The target is a polymerase nucleotidyl transferase domain-containing protein from Thermoprotei.

Target sequence: MAERIEYFNNWRKYAYEICASLKKVLQDVMVVVFGSVVSGNYVPSLSDIDILIVSDKVGGILWQAKMNLYILSELKSDITPFEFHYSNWKDYEEFYKEFFNPRVEIRC

Starting minibinder sequence: SPRRPLTLREAHDQLEALVDRLGAEPVLDVKVGARIIQEVMARGIESPDELSADEFEEVLRGADPDAARRFRRLRQ

Structure prediction before any mutation:
């Protein structure tokens, strides 16, 4: 519980750290935080911190699983409230952008 | 030791080849995929791409018992 509260209280910091870690392997990446943590309408013990990763290097299910594990390794934690989602730039700009509100776009 | 554990990239690449060979994509989602990668690395499996369907089902059982049951049904 205390660890989950740390993530919720500092979600912007962690989102930048996630973006920086992803930049090391993807180069062209943006992180978008959306959902209840951005609106402030969350319960730390129950809610997720929704992270959309936007990159043209996004692959299929196993690629995404590998990337999730990489991020957790970089955070040095195997238990976090983050829920990771993936999109290419076209889908983000043409479709998902309208549905992820309120949102915070992080470029690192 | 003369052998080293697989990296995440190596485990991913070999599991992708295995999943394609076995037609196992329908039992996967991102969470199951992450658990399979972790299970392969934890068991010290050196050649995931060479696993039989029976061996893969056992790995699935360790990772996600529901996914293992879905894979068994898929094999029928």
């Amino acid at each position: 519980m205390a660890e989950r509260i740390e993530y919720f209280n500092n979600w912007r910091k962690y989102a930048y750290e996630i973006c920086a870690s992803l930049k090391k392997v993807l180069q062209d990446v943006m992180v978008v935080v959306f959902g209840s943590v951005v609106s402030g309408n969350y319960v730390p013990s129950l809610s997720d911190i929704d992270i959309l990763i936007v990159s043209d290097k996004v692959g299929g299910i196993l690629w995404q699983a590998k990337m999730n594990l990489y991020i957790l390794s970089e955070l040095k934690s195997d238990i976090t409230p983050f829920e990771f989602h993936y999109s290419n730039w076209k889908d983000y700009e043409e479709f998902y952008k309208e549905f992820f509100n309120p949102r915070v776009e992080i470029r690192c | 030791s003369p052998r080293r554990p697989l990296t995440l990239r190596e485990a991913h690449d070999q599991l992708e080849a295995l999943v394609d060979r076995l037609g196992a994509e329908p039992v996967l989602d991102v969470k199951v995929g992450a658990r399979i990668i972790q299970e392969v690395m934890a068991r010290g499996i050196e050649s995931p791409d060479e696993l039989s369907a029976d061996e893969f089902e056992e790995v699935l059982r360790g990772a996600d018992p529901d996914a293992a049951r879905r894979f068994r049904r898929l094999r029928q």

All effects on binding described here, like the structures behind them, come from computational prediction and not from experiment.

The first step is Ala34Leu in the binder's second helix, where the small alanine rests against the target's Ala65 and Leu69. Predicted affinity falls sharply. The variant has no reliable placement on the target, so its contacts cannot be read, but leucine probably needs more room than this closely fitted spot offers. The starting design is kept.

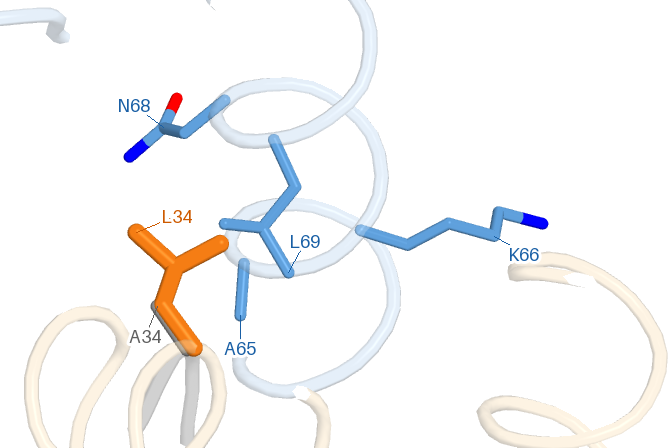
Ala34Leu overlaid on the earlier design's pose, with the old side chain in gray, the new one in orange, and target residues Ala65, Lys66, Asn68 and Leu69 in blue. In every panel, a dashed line is a polar contact in that particular model; the text counts only contacts that most of the models share.

His12Leu replaces a histidine in the binder's first helix that lies against target Leu62 and Lys66. The variant is a much poorer predicted binder, and no dependable complex emerges. A flat, polar ring may suit this partly greasy, partly charged surface in a way that a branched hydrocarbon does not.

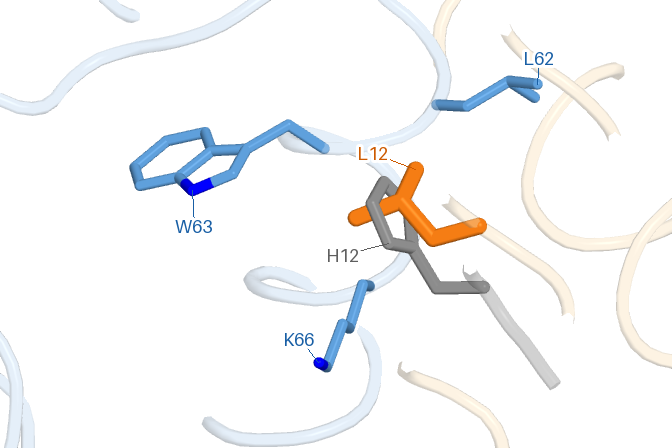
His12Leu, with target Leu62, Trp63 and Lys66.

Glu25Val alters a binder loop residue that makes no consistent contact with the target. The mutation is computed to be strongly unfavorable, leaving the binder's position uncertain. No lost contact explains this; an effect on the loop's shape or charge is possible.

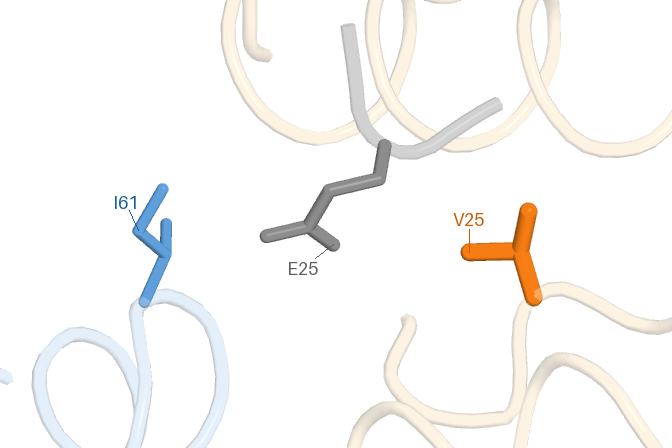
Glu25Val superimposed on the earlier pose, near target Ile61.

Glu25Asn puts a shorter, neutral but still polar side chain in place of the same loop glutamate. It is predicted to weaken binding greatly, again without a trustworthy bound structure. Both replacements remove a negative charge and shorten the side chain, so either property might matter, and polarity alone seems insufficient.

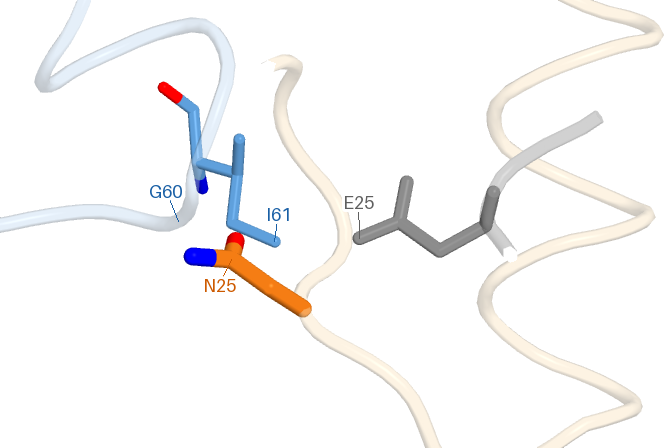
Glu25Asn superimposed on the earlier pose, near target Gly60 and Ile61.

Gly33Tyr adds a large ring to the second helix, where the binder's glycine only grazes target Leu62 and Ala65. This is predicted to be very harmful. The binder can no longer be placed with confidence. The absence of a side chain may be what lets this helix approach the target closely.

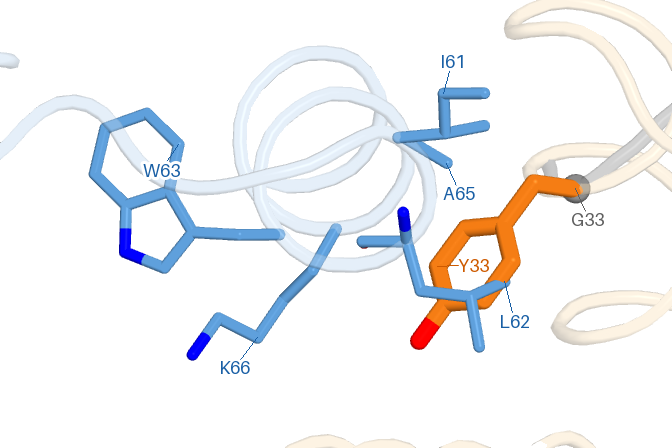
Gly33Tyr laid over the earlier pose, with target Ile61, Leu62, Trp63, Ala65 and Lys66.

Leu28Ala trims a binder loop residue that leans on target Leu62. Predicted affinity falls steeply, and the modelled complex becomes unreliable. Alanine is presumably too short to cover the target's leucine, giving up a hydrophobic contact that may also steady the loop.

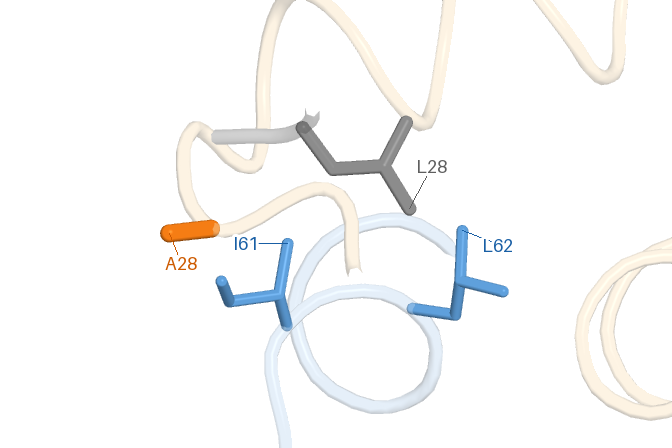
Leu28Ala laid over the earlier pose, with target Ile61 and Leu62.

Glu16Leu changes a first-helix glutamate that also touches target Leu62. The result is a far poorer predicted binder with no well-defined position on the target. Pairing leucine with leucine looks chemically reasonable, and the contacts do not reveal why it fares so badly. The starting sequence remains the best design so far.

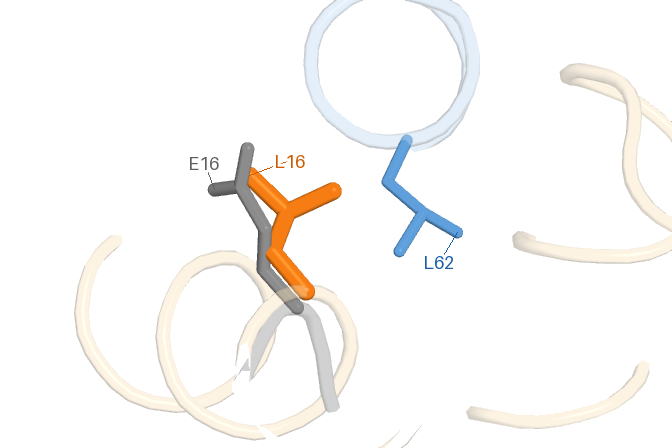
Glu16Leu overlaid on the earlier pose, beside target Leu62.

Ile36Leu swaps one isomer for another in the binder's second helix, at a position with no lasting target contact. It is predicted to strengthen binding greatly. Leu36 makes no regular contact with the target either, so the effect is probably indirect. Leucine branches farther from the backbone and generally suits helices better than isoleucine, which could stabilize this helix or adjust its fit within the binder. The mutation is carried forward, and this variant becomes the best design so far.

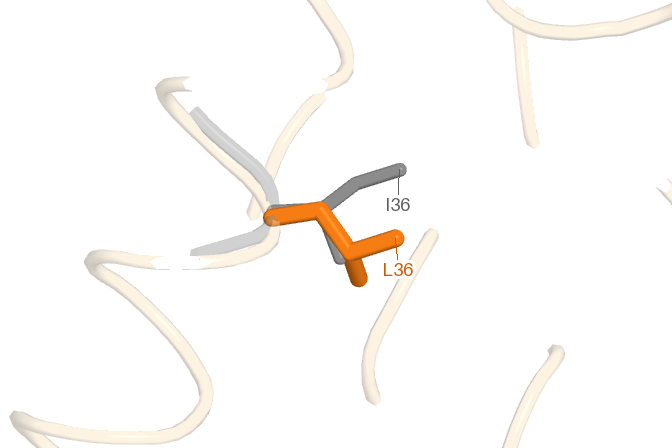
Ile36Leu, with no target residue near enough to be drawn.

On this new background, Glu16Met puts a flexible, nonpolar chain where the binder's glutamate meets target Leu62. The mutation is computed to be highly unfavorable. No credible bound arrangement is found and, as with leucine at this position, the cause is unclear.

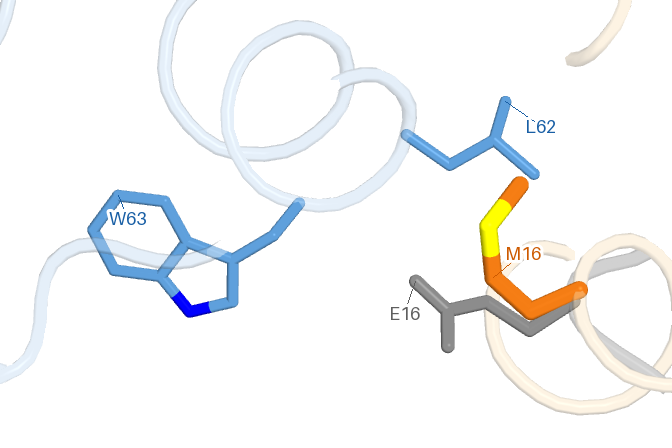
Glu16Met overlaid on the earlier pose, with target Leu62 and Trp63.

Val30His replaces a second-helix valine that nestles among target Ile61, Gln64 and Ala65. Predicted affinity falls far below that of the best design so far, and the binder's placement is left in doubt. Histidine is larger and more polar, so it likely fits poorly where a compact hydrophobic group sat.

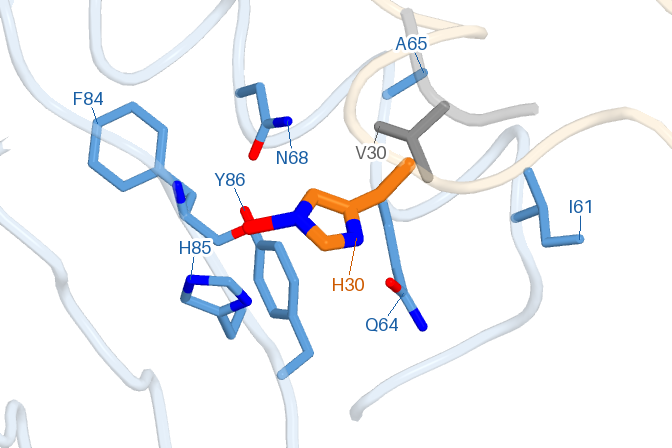
Val30His, with target residues including Ile61, Gln64, Ala65 and Asn68.

Arg9Asp reverses the charge of a first-helix residue that has no persistent contact with the target. This variant is a better predicted binder. Its Asp9 forms a salt bridge with target Lys66, and the gain plausibly comes from turning a repulsion between positive charges into an attraction. The best design so far now carries Arg9Asp + Ile36Leu.

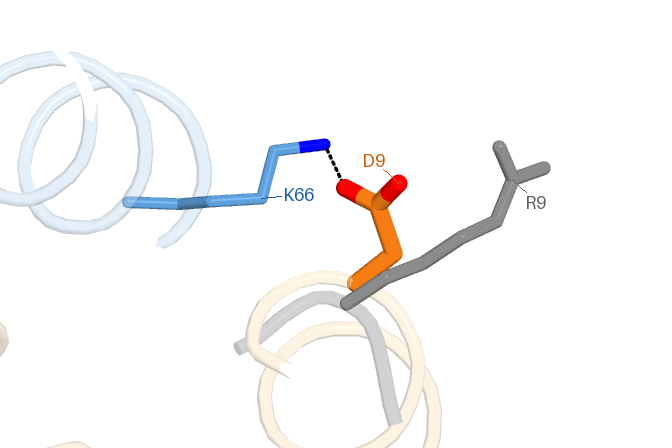
Arg9Asp, with target Lys66.

His12Trp enlarges the binder ring that sits against target Leu62 and Lys66. The mutation is predicted to weaken binding. Tryptophan keeps those partners and also reaches target Trp63, so the contacts alone do not account for the decline. Taken with the leucine variant, this suggests that histidine's modest size or its polarity matters more than added hydrophobic surface.

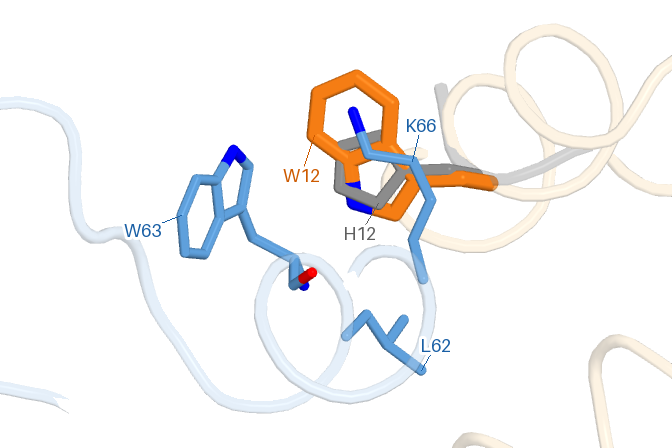
His12Trp, with target Leu62, Trp63 and Lys66.

In the next step, Leu15Tyr changes a first-helix leucine that just brushes target Leu62. Predicted affinity falls by a wide margin. The tyrosine now presses against Leu62, but the binder's Leu8 loses its contact with target Leu69. The bulkier ring may shift the helix, improving one contact at the expense of the fit farther along.

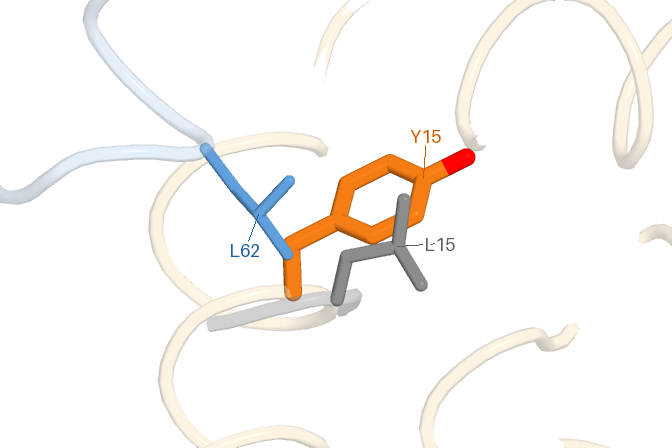
Leu15Tyr beside target Leu62, with the previous binder superimposed on the new pose.

Asp9Glu lengthens the binder's acidic partner for target Lys66 by one carbon. Predicted affinity is essentially unchanged. Glutamate preserves the salt bridge and also lies against the lysine, suggesting that the negative charge matters more than the exact reach. Asp9 is retained.

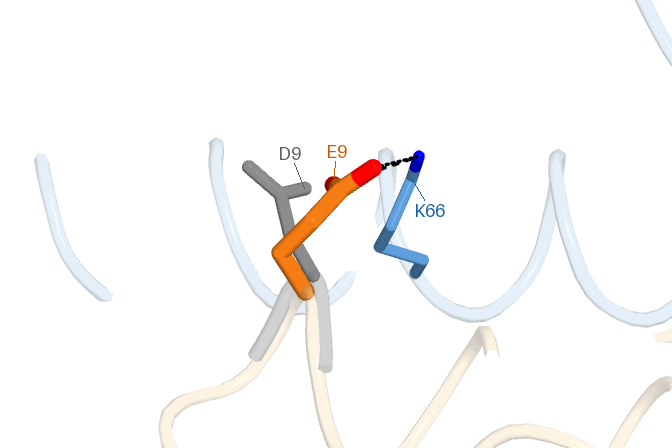
Asp9Glu, with target Lys66.

Glu16Gln removes the charge from the binder residue beside target Leu62 while keeping nearly the same shape. It is predicted to be harmless, though no real help. Glutamine still touches Leu62; elsewhere, binder Glu25 meets target Ile61, and binder Lys31 forms a salt bridge with target Glu83. These additions bring no evident benefit, and the charge at position 16 appears dispensable. The mutation is not carried forward.

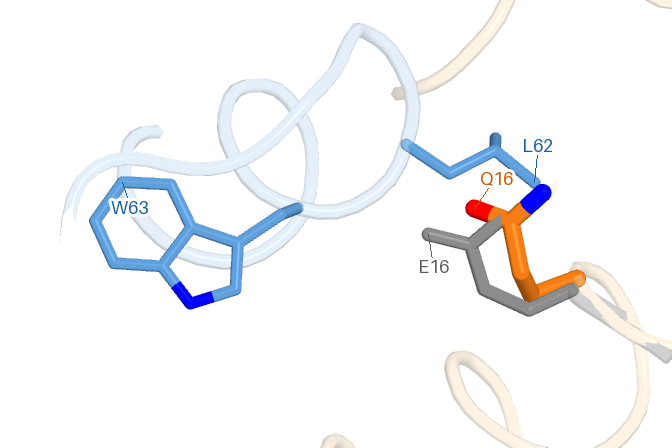
Glu16Gln, with target Leu62 and Trp63.

Leu8Tyr replaces a first-helix leucine tucked against target Lys66, Leu69 and Tyr70. This is computed to be unfavorable. The tyrosine holds on to Leu69 but loses Lys66 and Tyr70, probably because a long, rigid ring cannot settle among these side chains as leucine does.

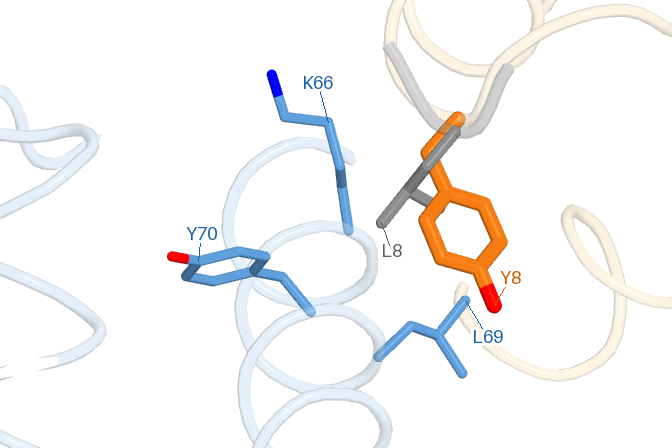
Leu8Tyr, with target Lys66, Leu69 and Tyr70.

Glu16Lys turns the binder's negative charge next to target Leu62 into a positive one. The variant is about as good a predicted binder as the best design so far, which stays in place. Lysine maintains the contact with Leu62, perhaps through the hydrocarbon stem it has in common with glutamate and glutamine.

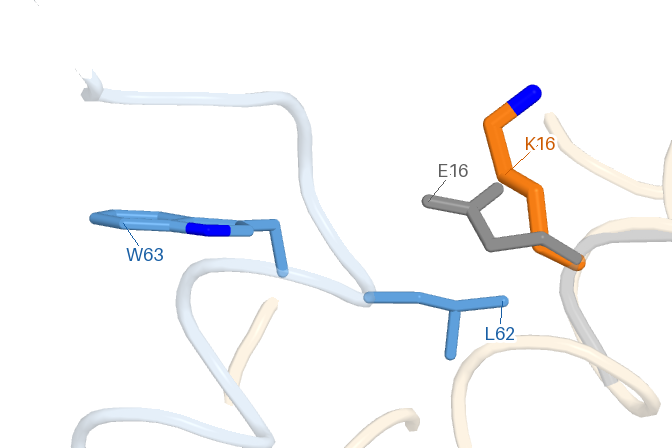
Glu16Lys, with target Leu62 and Trp63.

Gly33Leu introduces a hydrophobic side chain where the binder's second helix skims target Leu62 and Ala65. It is predicted to weaken binding severely. Leu33 contacts target Ile61 and Leu62, and binder Lys31 gains a salt bridge to target Glu83. However, binder Val19 and Leu28 both come away from Leu62, and binder Ile37 parts from target Lys66. As may be true of tyrosine here, the added bulk seems to pry apart the surrounding interface.

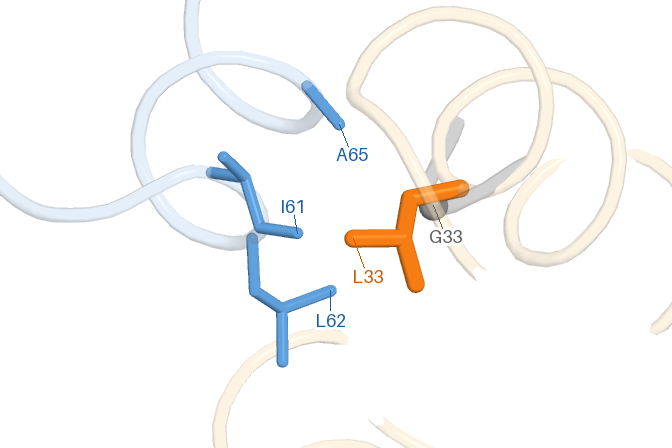
Gly33Leu, with target Ile61, Leu62 and Ala65.

Glu16Ile places a branched, nonpolar residue at the binder glutamate that adjoins target Leu62. Predicted affinity holds roughly level, and Glu16 is kept. Isoleucine makes the same contact with Leu62. Hydrophobicity alone therefore cannot explain the results with leucine and methionine, although leucine was tried before Ile36Leu was present, and both before Arg9Asp.

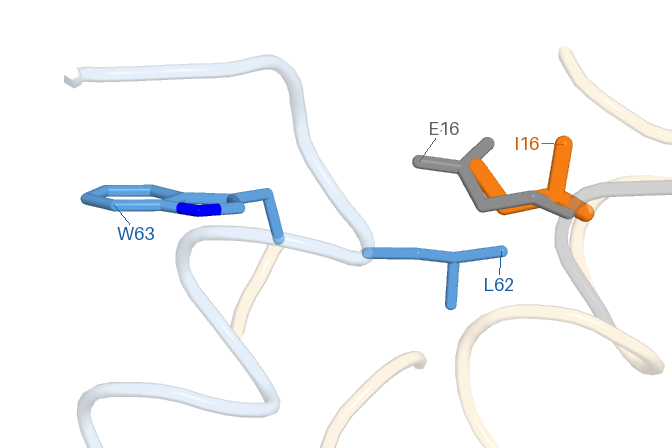
Glu16Ile, with target Leu62 and Trp63.

The best design overall is Arg9Asp + Ile36Leu, a far better predicted binder than the start, with a confidently modelled interface.

Final sequence: SPRRPLTLDEAHDQLEALVDRLGAEPVLDVKVGARLIQEVMARGIESPDELSADEFEEVLRGADPDAARRFRRLRQ

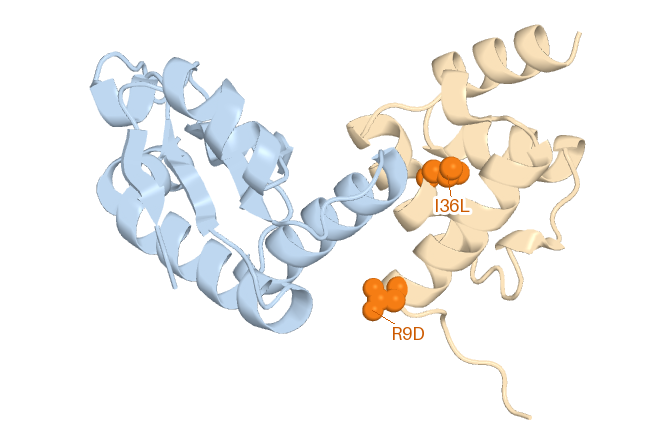
The whole final complex, with the target in pale blue, the binder in pale orange, and the changed side chains, Asp9 and Leu36, as orange spheres.

The predictions favor a binder that fits closely around the target's helical stretch from Ile61 to Tyr70. Target Leu62 is covered by binder His12, Glu16, Val19 and Leu28, and target Leu69 by binder Leu8, Ala34, Ile37 and Gln38. Binder Val30 sits against target Ile61, Gln64 and Ala65, while binder Ile37 also spans target Ala65 and Lys66. Binder positions 19, 37 and 38 were never varied, so their preferences remain open.

Among the binder residues tried, the predictions prefer leucine at 8 and 28, histidine at 12, a compact valine at 30, and very small residues at 33 and 34. They favor an acid at 9, either aspartate or glutamate, to pair with target Lys66. Position 16 accepts glutamate, glutamine, lysine or isoleucine, whereas leucine and methionine fare badly on the backgrounds where they were tried. Leucine at 36 and glutamate at 25 are preferred even without regular target contact, so residues outside the contact surface deserve attention too. The changes to avoid, by these predictions, are extra bulk at 8, 12, 15, 30, 33 or 34 and a shortened side chain at 28. A larger residue can make new contacts and still lower predicted affinity, particularly when it displaces the packing already around target Leu62 and Leu69.